Engineer: The starting design is a nanobody against a bacterial DUF1508 domain-containing protein.

Target: MGKFVITKRSNGEFQFNLKAGNGQTILASEGYSAKSSCESGIESVRKNAQDESKFEKKTSSNGKFHFNLKATNGQIIGTSEMYESTSTRDNGIESVQKNAPDATVEDQS

Starting design: QLQLVESGGGLVQAGGSMRLSCAASRNIYYYYVGWHRQAPGKQRELVAKIFDENTNYADSVKGRFTISRDNTKNTVYLQMNSLKVEDTAVYYCAADDIMSNPDYWGQGTQVTVSS

Structure prediction before any mutation:
């Protein structure tokens, strides 16, 4: 069972992480100045994760693989961890798609 | 530890331009990197931040300031055009590691805009 975990960063901003059932963080947000914006970001992830075209596959400058999830306006609403292969990166996309729609929210802020 | 060093500040006439640089001690690809500023007696405010190709700007600087980065030099820039006296502040570079909690801050560089 996946969950969104909201934490407060040391700079006072709120961040969510989407965790898979094994506790692995599969998507992380930017920092938000207001918790309500962070919660709206979570809802944006639930919606956009169901559309494969919203996932932007990337190769980093180090040659590792990751992806971004984008909202309709093109803004990045979540970023994955780095993967060693395109296969594991693509599995990560599937994990976000499976976990995001129904994940619970745990507010640790 | 990530170290951030700002440069490029100084005195400039209103209407002028200035470019700030934030040099990082290691690769910053996987960080939200941004500029904040603090004028005397005011709270520190976000000016601009960048991650990948995604940029965000404070309303007060939109259209005048541009944030960019050069990952080969581990450097983030703030190009400031059409400067106003109210842009006078200490400008701080900050980097947020997406996957961890600690923030990193530079020591700041003074920008003074004279009329």
């Amino acid at each position: 069972m996946g969950k969104f975990v909201i934490t407060k960063r040391s700079n006072g901003e709120f961040q969510f992480n989407l965790k898979a059932g094994n506790g692995q963080t599969i998507l992380a947000s930017e920092g938000y100045s207001a918790k309500s914006s962070c919660e709206s970001g979570i809802e944006s992830v639930r919606k956009n994760a169901q559309d494969e075209s919203k996932f932007e596959k990337k190769t980093s400058s180090n040659g590792k693989f990751h992806f971004n999830l984008k909202a309709t306006n093109g803004q990045i609403i979540g970023t994955s961890e780095m993967y060693e292969s395109t296969s594991t990166r693509d599995n990560g996309i599937e994990s976000v798609q499976k976990n995001a729609p129904d994940a619970t929210v745990e507010d640790q802020s | 530890q990530l170290q951030l060093v700002e440069s490029g500040g100084g005195l400039v006439q209103a209407g002028g331009s200035m470019r700030l640089s934030c040099a990082a001690s290691r690769n910053i690809y996987y960080y939200y990197v941004g500029w904040h500023r603090q004028a005397p007696g005011k709270q520190r405010e976000l000016v601009a931040k960048i991650f990948d190709e995604n940029t965000n700007y404070a309303d007060s600087v939109k259209g005048r300031f541009t944030i960019s980065r050069d990952n080969t030099k581990n450097t983030v820039y703030l190009q400031m055009n059409s400067l106003k006296v109210e842009d006078t502040a200490v400008y701080y570079c900050a980097a947020d590691d997406i996957m961890s909690n600690p923030d990193y801050w530079g020591q700041g560089t003074q920008v003074t805009v004279s009329s």

How does it sit?

Analyst: Every structure and effect here is a prediction, with no binding measurements behind it. Numbering runs sequentially along each chain, without an antibody scheme.

In the binder's CDR1, Y29 rests against target S60, H66 and M82, and Y30 against target E81 and M82. In CDR2, K49 and D52 form salt bridges with target E30 and K58, respectively. CDR3 runs past target R9, N11 and Q15, and its M99 reaches target T25 and E81.

Engineer: Binder N54, in CDR2, leans on target I76. Is predicted binding preserved in the N54G mutant?

Analyst: No, it's predicted to be reduced. The mutant has no reliable pose. Glycine removes the side chain and loosens the backbone, which may matter in this particular sequence, but the cause is uncertain. The start remains the working design, the one each mutant is made from and compared with.

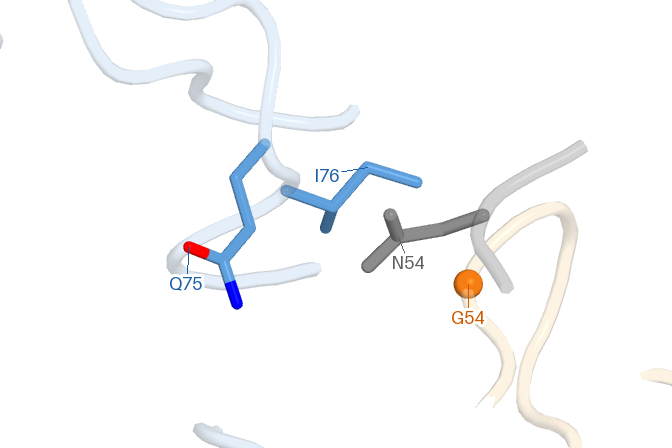
N54G beside target Q75 and I76, with the old side chain gray, the new one orange and target residues blue. The close-ups each come from a single predicted structure, whose polar contacts are dashed; the text goes by what most predictions agree on, which may be fewer bonds.

Engineer: Binder D97, in CDR3, hydrogen-bonds through its backbone to target R9. Determine whether computed binding rises after D97H.

Analyst: No, computed binding falls, and the binder's placement becomes uncertain. Histidine offers the same backbone groups, so the old contact doesn't explain the drop.

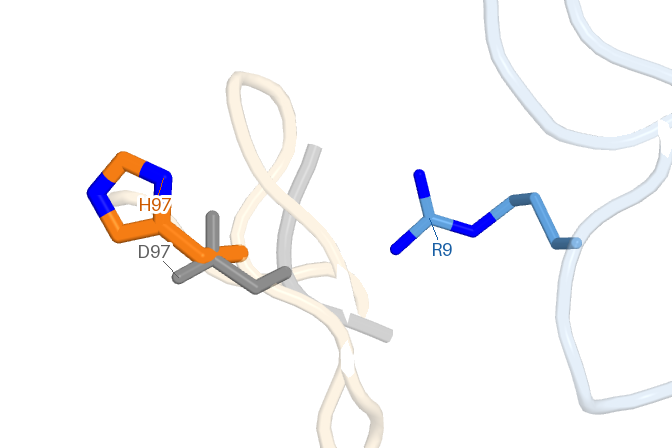
D97H next to target R9.

Engineer: Binder E53 sits near the like-charged target E56. Would E53R help or hurt, paired with D97Y at the backbone contact to target R9?

Analyst: Hurt, by the prediction, with no dependable pose. Arginine should in principle suit an acidic neighbour, but its effect can't be separated from the tyrosine's.

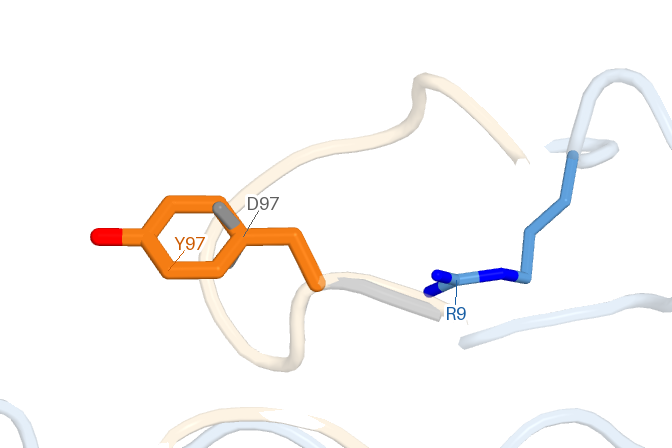
D97Y near target R9, overlaid on the earlier design's pose.

Engineer: Take E53P, again near target E56, with I98F and D103S. Binder I98's backbone bonds to target Q15, while binder D103 salt-bridges target R9 and touches target N11. Is modelled binding preserved?

Analyst: No, modelled binding is reduced, and the new contacts are unresolved. A constrained backbone, added bulk or the missing salt bridge could each contribute.

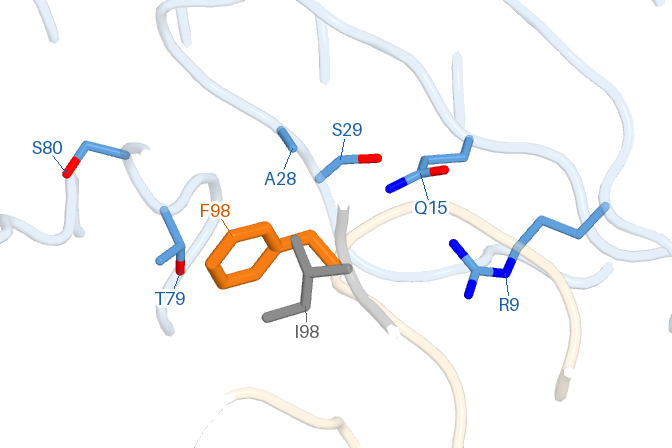
I98F among target Q15, A28 and T79, overlaid on the earlier pose.

Engineer: Binder N101 lies against target R9. Does predicted binding rise after N101D, together with I98V at the backbone bond to target Q15?

Analyst: No, it's predicted to fall. An acid near arginine looks attractive, but without a trustworthy pose there is no evidence that they pair, and neither mutation can be singled out.

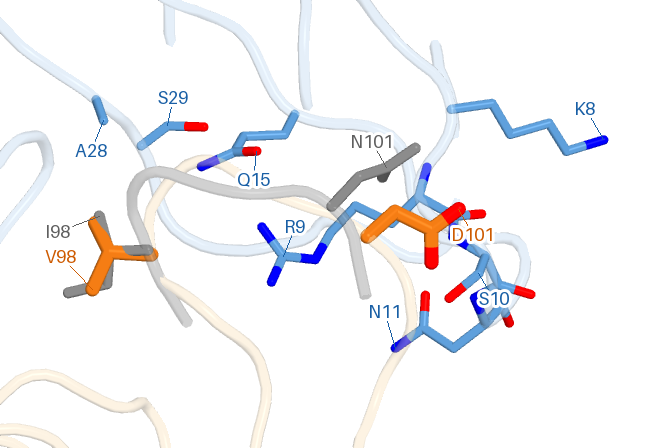
I98V and N101D near target R9, S10 and Q15, overlaid on the earlier pose.

Engineer: Binder P102, in CDR3, has no consistent contact with the target. Would P102K help or hurt?

Analyst: Help, and the predicted gain is large. K102 hydrogen-bonds through its backbone to target R9, while binder D96 stops resting on that arginine. Proline lacks an amide hydrogen and restricts the chain, so replacing it plausibly lets the loop align with the target, whatever lysine's charge contributes. This becomes the working design.

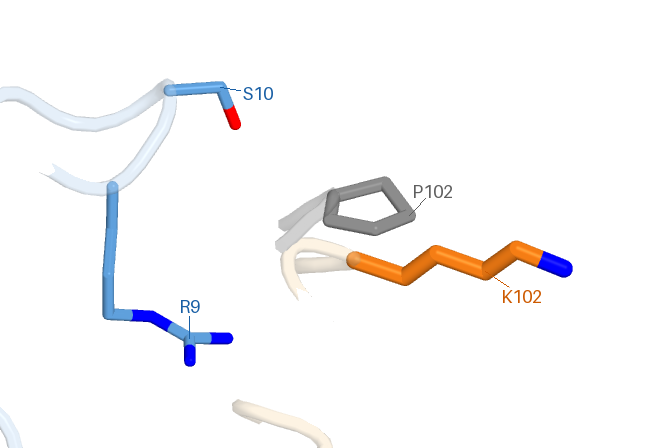
P102K beside target R9 and S10.

Engineer: Binder Y32 rests on target E30. Binder N54 now touches target Q75 and I76, bonding to the latter's backbone, and binder D96 is near target E13. Is computed binding preserved with Y32L, N54D and D96Y?

Analyst: No, computed binding is greatly reduced, with no clear arrangement of the complex. Losing one ring, adding another and introducing a charge are all possible causes.

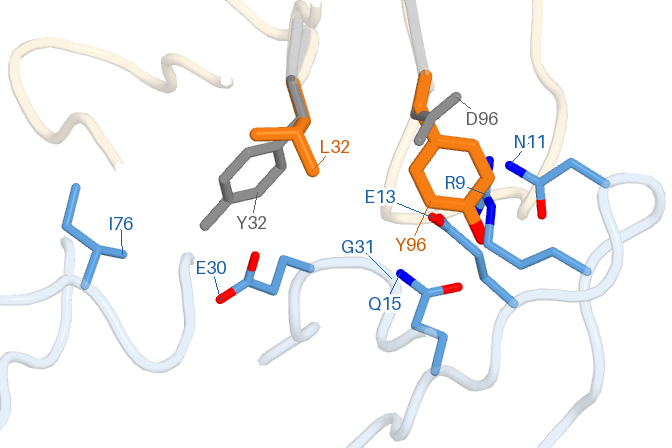
D96Y and Y32L near target R9, E13 and E30, overlaid on the earlier pose.

Engineer: Binder Y29 lies against target S60, H66 and M82 and hydrogen-bonds to that histidine. Binder S100's backbone bonds to target R9. Determine whether predicted binding rises after Y29A with S100M.

Analyst: No, predicted binding falls steeply, and the pose is unsettled. Alanine can't cover the surface that tyrosine does, which is a likely cost, though S100M may share the blame.

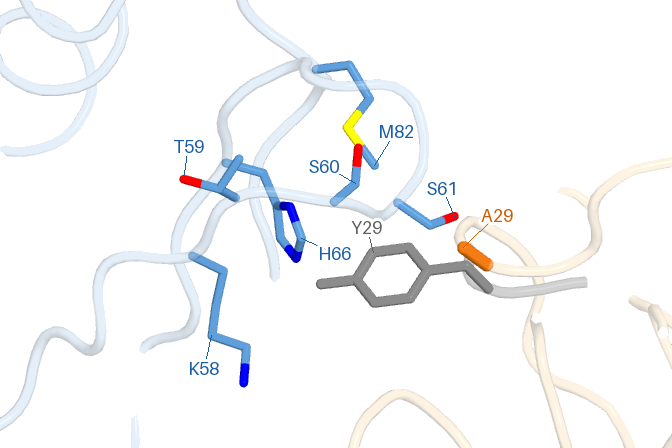
Y29A facing target S60, H66 and M82.

Engineer: Binder K49 salt-bridges target E30 and bonds to the backbone of target G31. Would K49H help or hurt?

Analyst: Hurt, badly, in the prediction. No reliable pose emerges. Histidine is shorter and mostly neutral, so it probably can't replace lysine's reach or its pairing with the acid.

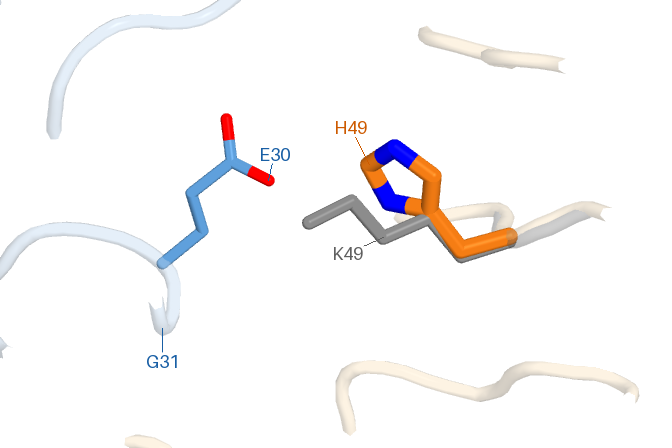
K49H near target E30 and G31, overlaid on the earlier pose.

Engineer: Consider Y29H, N56Q and D96E. Binder Y29 covers target S60, H66 and M82, binder N56 grazes target E30 and Q75, and binder D96 neighbours target E13. Is modelled binding preserved?

Analyst: No, modelled binding is reduced. H29 keeps only target S60, Q56 gains a hydrogen bond to target E30, and E96 still puts an acid near target E13. The smaller ring's lost contacts may outweigh the new bond, though nothing isolates that effect.

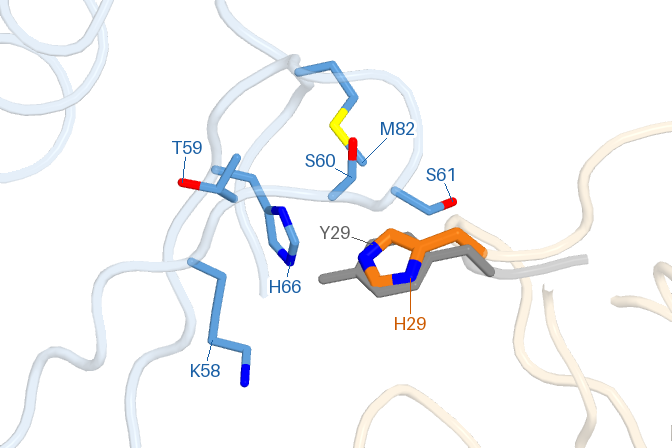
Y29H beside target S60, H66 and M82.

Engineer: Binder M99 nestles against target T25 and E81. Does predicted binding rise with M99F, plus N54D beside target Q75 and I76, and I98V beside target Q15 and T79?

Analyst: No, a large fall is predicted, and the contacts can't be read with confidence. A rigid ring at 99 or a charge at 54 might fit poorly, but the three effects are entangled.

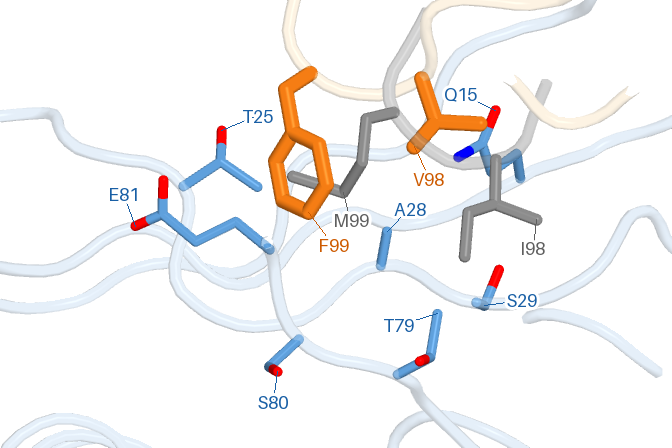
M99F and I98V among target Q15, T25, T79 and E81.

Engineer: Binder D103 currently hydrogen-bonds to target S10 and touches target N11. Would D103K help or hurt?

Analyst: It's expected to hurt greatly, leaving no convincing pose. Reversing the charge puts lysine near target R9, so repulsion and a lost hydrogen bond acceptor are reasonable suspects.

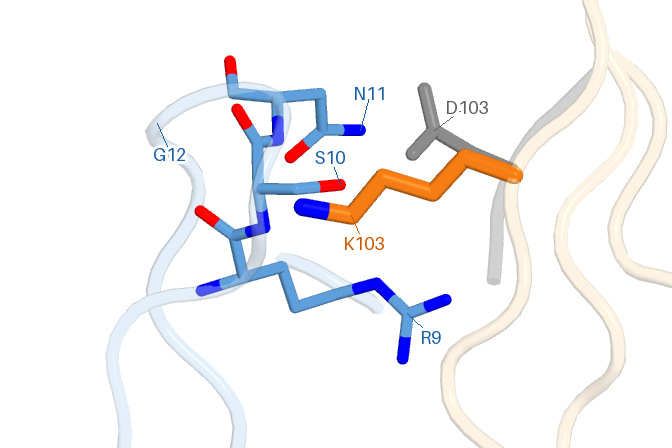
D103K near target R9, S10 and N11, overlaid on the earlier pose.

Engineer: Binder N54 touches target Q75 and I76 and bonds to the isoleucine's backbone. Is computed binding preserved in the N54Y mutant?

Analyst: Yes, computed binding is essentially preserved. Y54 keeps target I76 and hydrogen-bonds to target E56 and K70. Binder D52 loses both its bond to target N68 and its unfavorable closeness to target E56. Gains and losses seem to cancel, and the working design keeps N54.

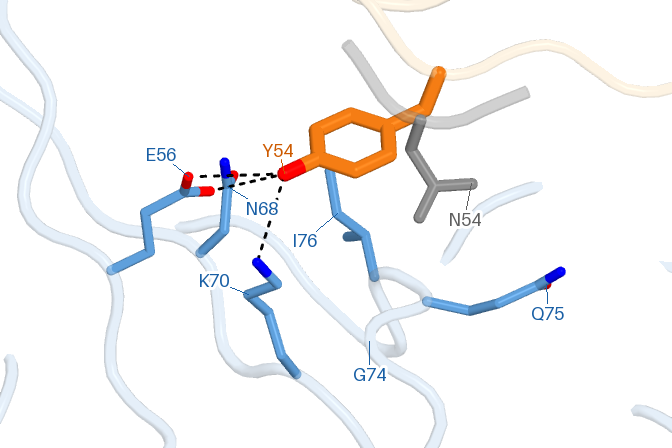
N54Y among target E56, K70 and I76.

Engineer: Binder N101 rests on target R9 and makes hydrogen bonds with target S10. Determine whether predicted binding rises after N101W.

Analyst: No, predicted binding falls sharply. The placement is uncertain, but tryptophan may be too bulky for a spot where a small polar residue fits closely.

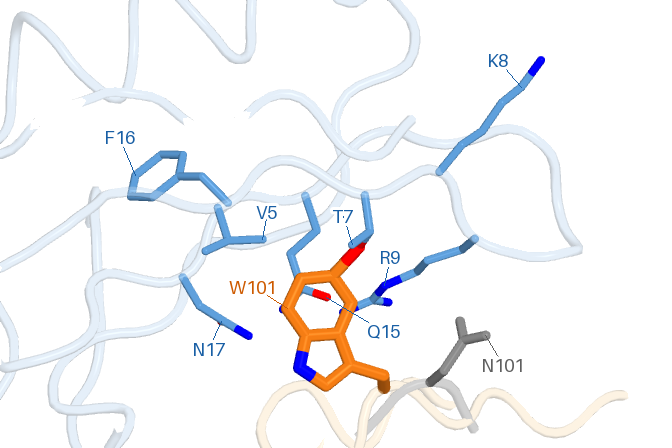
N101W with target T7, R9 and Q15.

Engineer: Binder D96 sits close to another acid, target E13. Would D96S help or hurt?

Analyst: Help, according to the prediction. S96 only brushes target R9 and N11, and binder D52 gains contact with target I76. Since serine adds so little contact itself, relief of charge repulsion is the likely benefit. D96S joins P102K in the working design.

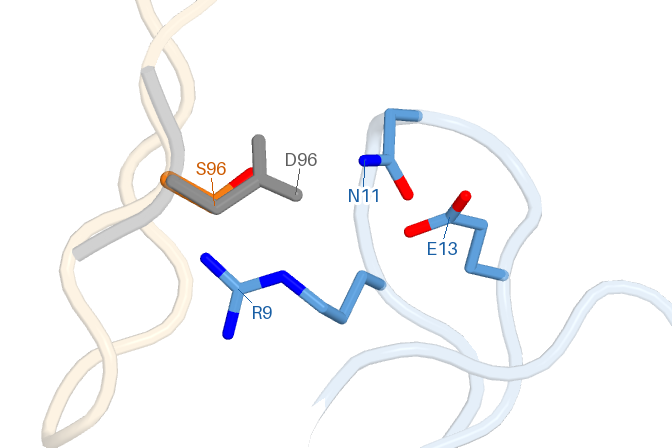
D96S beside target R9, N11 and E13.

Engineer: Binder N27, in CDR1, hydrogen-bonds to target S61. Binder N54 meets target Q75 and I76, and binder I98 meets target Q15 and T79. Is modelled binding preserved with N27D, N54S and I98V?

Analyst: Preserved and improved, as modelled. D27 and V98 keep the old contacts, S54 hydrogen-bonds to target Q75 while touching target I76, and binder Y29 now also reaches target S61. These modest changes may refine the fit, though none earns individual credit. All three enter the working design.

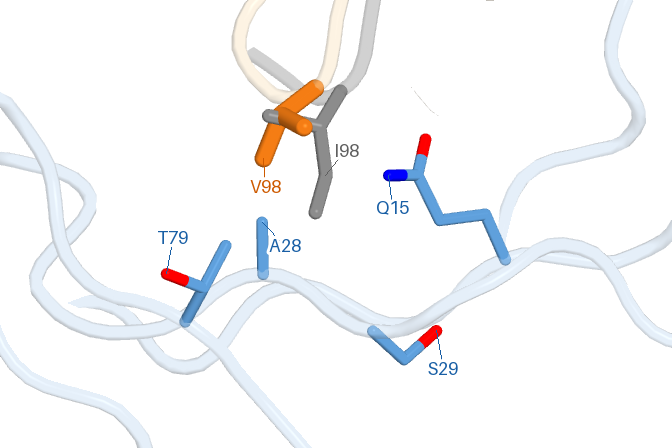
I98V among target Q15, A28 and T79.

Engineer: Binder S54 has those contacts with target Q75 and I76, and binder D97's backbone bonds to target R9. Does predicted binding rise after S54G with D97H?

Analyst: Yes, it's predicted to rise, and both are carried forward. G54 only skims target I76, and H97 keeps the backbone bond. Binder S96 gains a hydrogen bond to target N11, binder D52 settles against target K58, and binder M99 reaches target A28, while binder F51 leaves target I76.

G54 and H97 each lower predicted binding in the starting design, so their effect seems to depend on each other or on the intervening mutations.

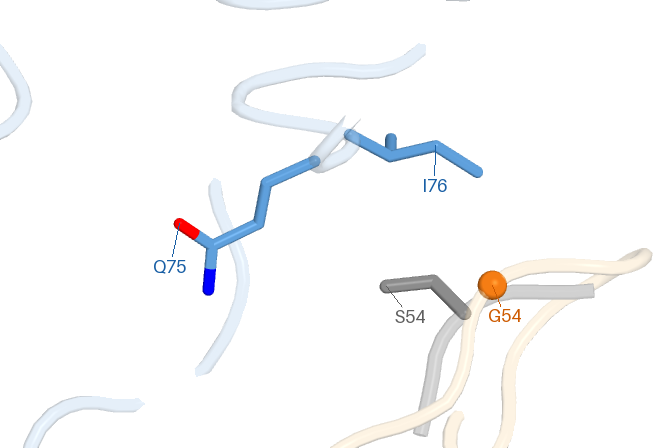
S54G beside target Q75 and I76.

Engineer: Binder Y30 bonds to the backbone of target S80 and touches target M82. Binder M99 lies among target T25, A28, S80 and E81, and binder S100's backbone bonds to target R9. Would Y30H, M99F and S100K help or hurt?

Analyst: Hurt, the prediction says. H30 and K100 keep those contacts, with H30 adding target E81, and F99 trades target T25 for T79. Binder Y32 gains bonds to target R9 and E13 but leaves target S29, while binder D27 and Y29 both lose target S61. CDR1 may be seated less well, though no single mutation can be blamed.

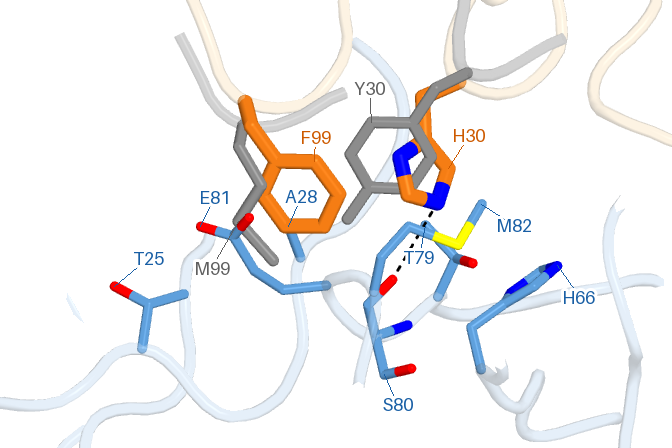
M99F and Y30H among target T25, S80, E81 and M82.

Engineer: With binder M99 still against target T25, A28, S80 and E81, is computed binding preserved in the M99D mutant?

Analyst: No, computed binding is much reduced, with no credible pose. Aspartate probably gives up methionine's nonpolar contact while bringing negative charge near target E81.

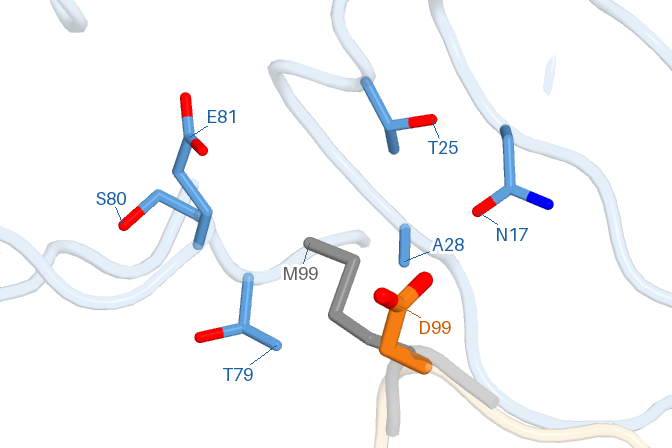
M99D near target T25, A28 and E81, overlaid on the earlier pose.

Engineer: Which design is best overall?

Analyst: The one carrying N27D, N54G, D96S, D97H, I98V and P102K. Its predicted binding is far better than the start's, and its interface is modelled with confidence.

Final design: QLQLVESGGGLVQAGGSMRLSCAASRDIYYYYVGWHRQAPGKQRELVAKIFDEGTNYADSVKGRFTISRDNTKNTVYLQMNSLKVEDTAVYYCAASHVMSNKDYWGQGTQVTVSS

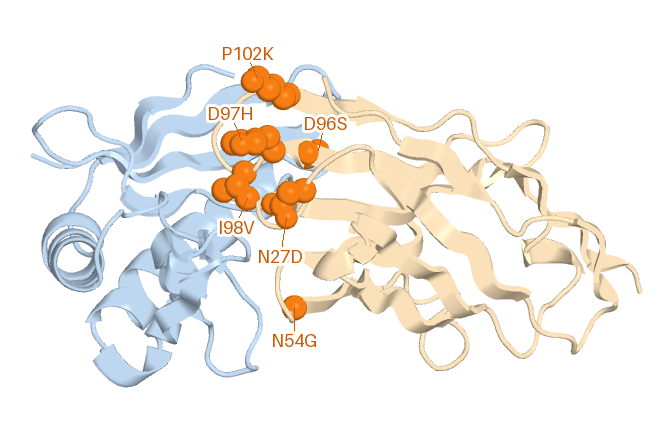
The whole final complex, with the target pale blue, the binder pale orange and side chains that differ from the start as orange spheres.

Engineer: What does this target want from a binder?

Analyst: The predictions favor a CDR3 that offers its backbone: binder positions 97, 100 and 102 bond that way to target R9, and binder 98 to target Q15. Among that loop's side chains, they favor a small neutral one at 96, flexible nonpolar methionine at 99, compact polar asparagine at 101, and an acid at 103 beside target R9, S10 and N11.

Elsewhere, they favor the large ring of binder Y29 against target H66 and M82, and the long positive side chain of binder K49 against target E30. Binder D52 pairs with target K58, though no mutant tests it. Binder position 54 accepts several neutral residues, depending on context.

They argue against these choices in the binder: proline at 102, acids at 96 or 99, great bulk at 101, a positive charge at 103, histidine at 49 and, less certainly, smaller residues at 29. They also suggest revisiting a rejected mutation once the sequence around it has changed.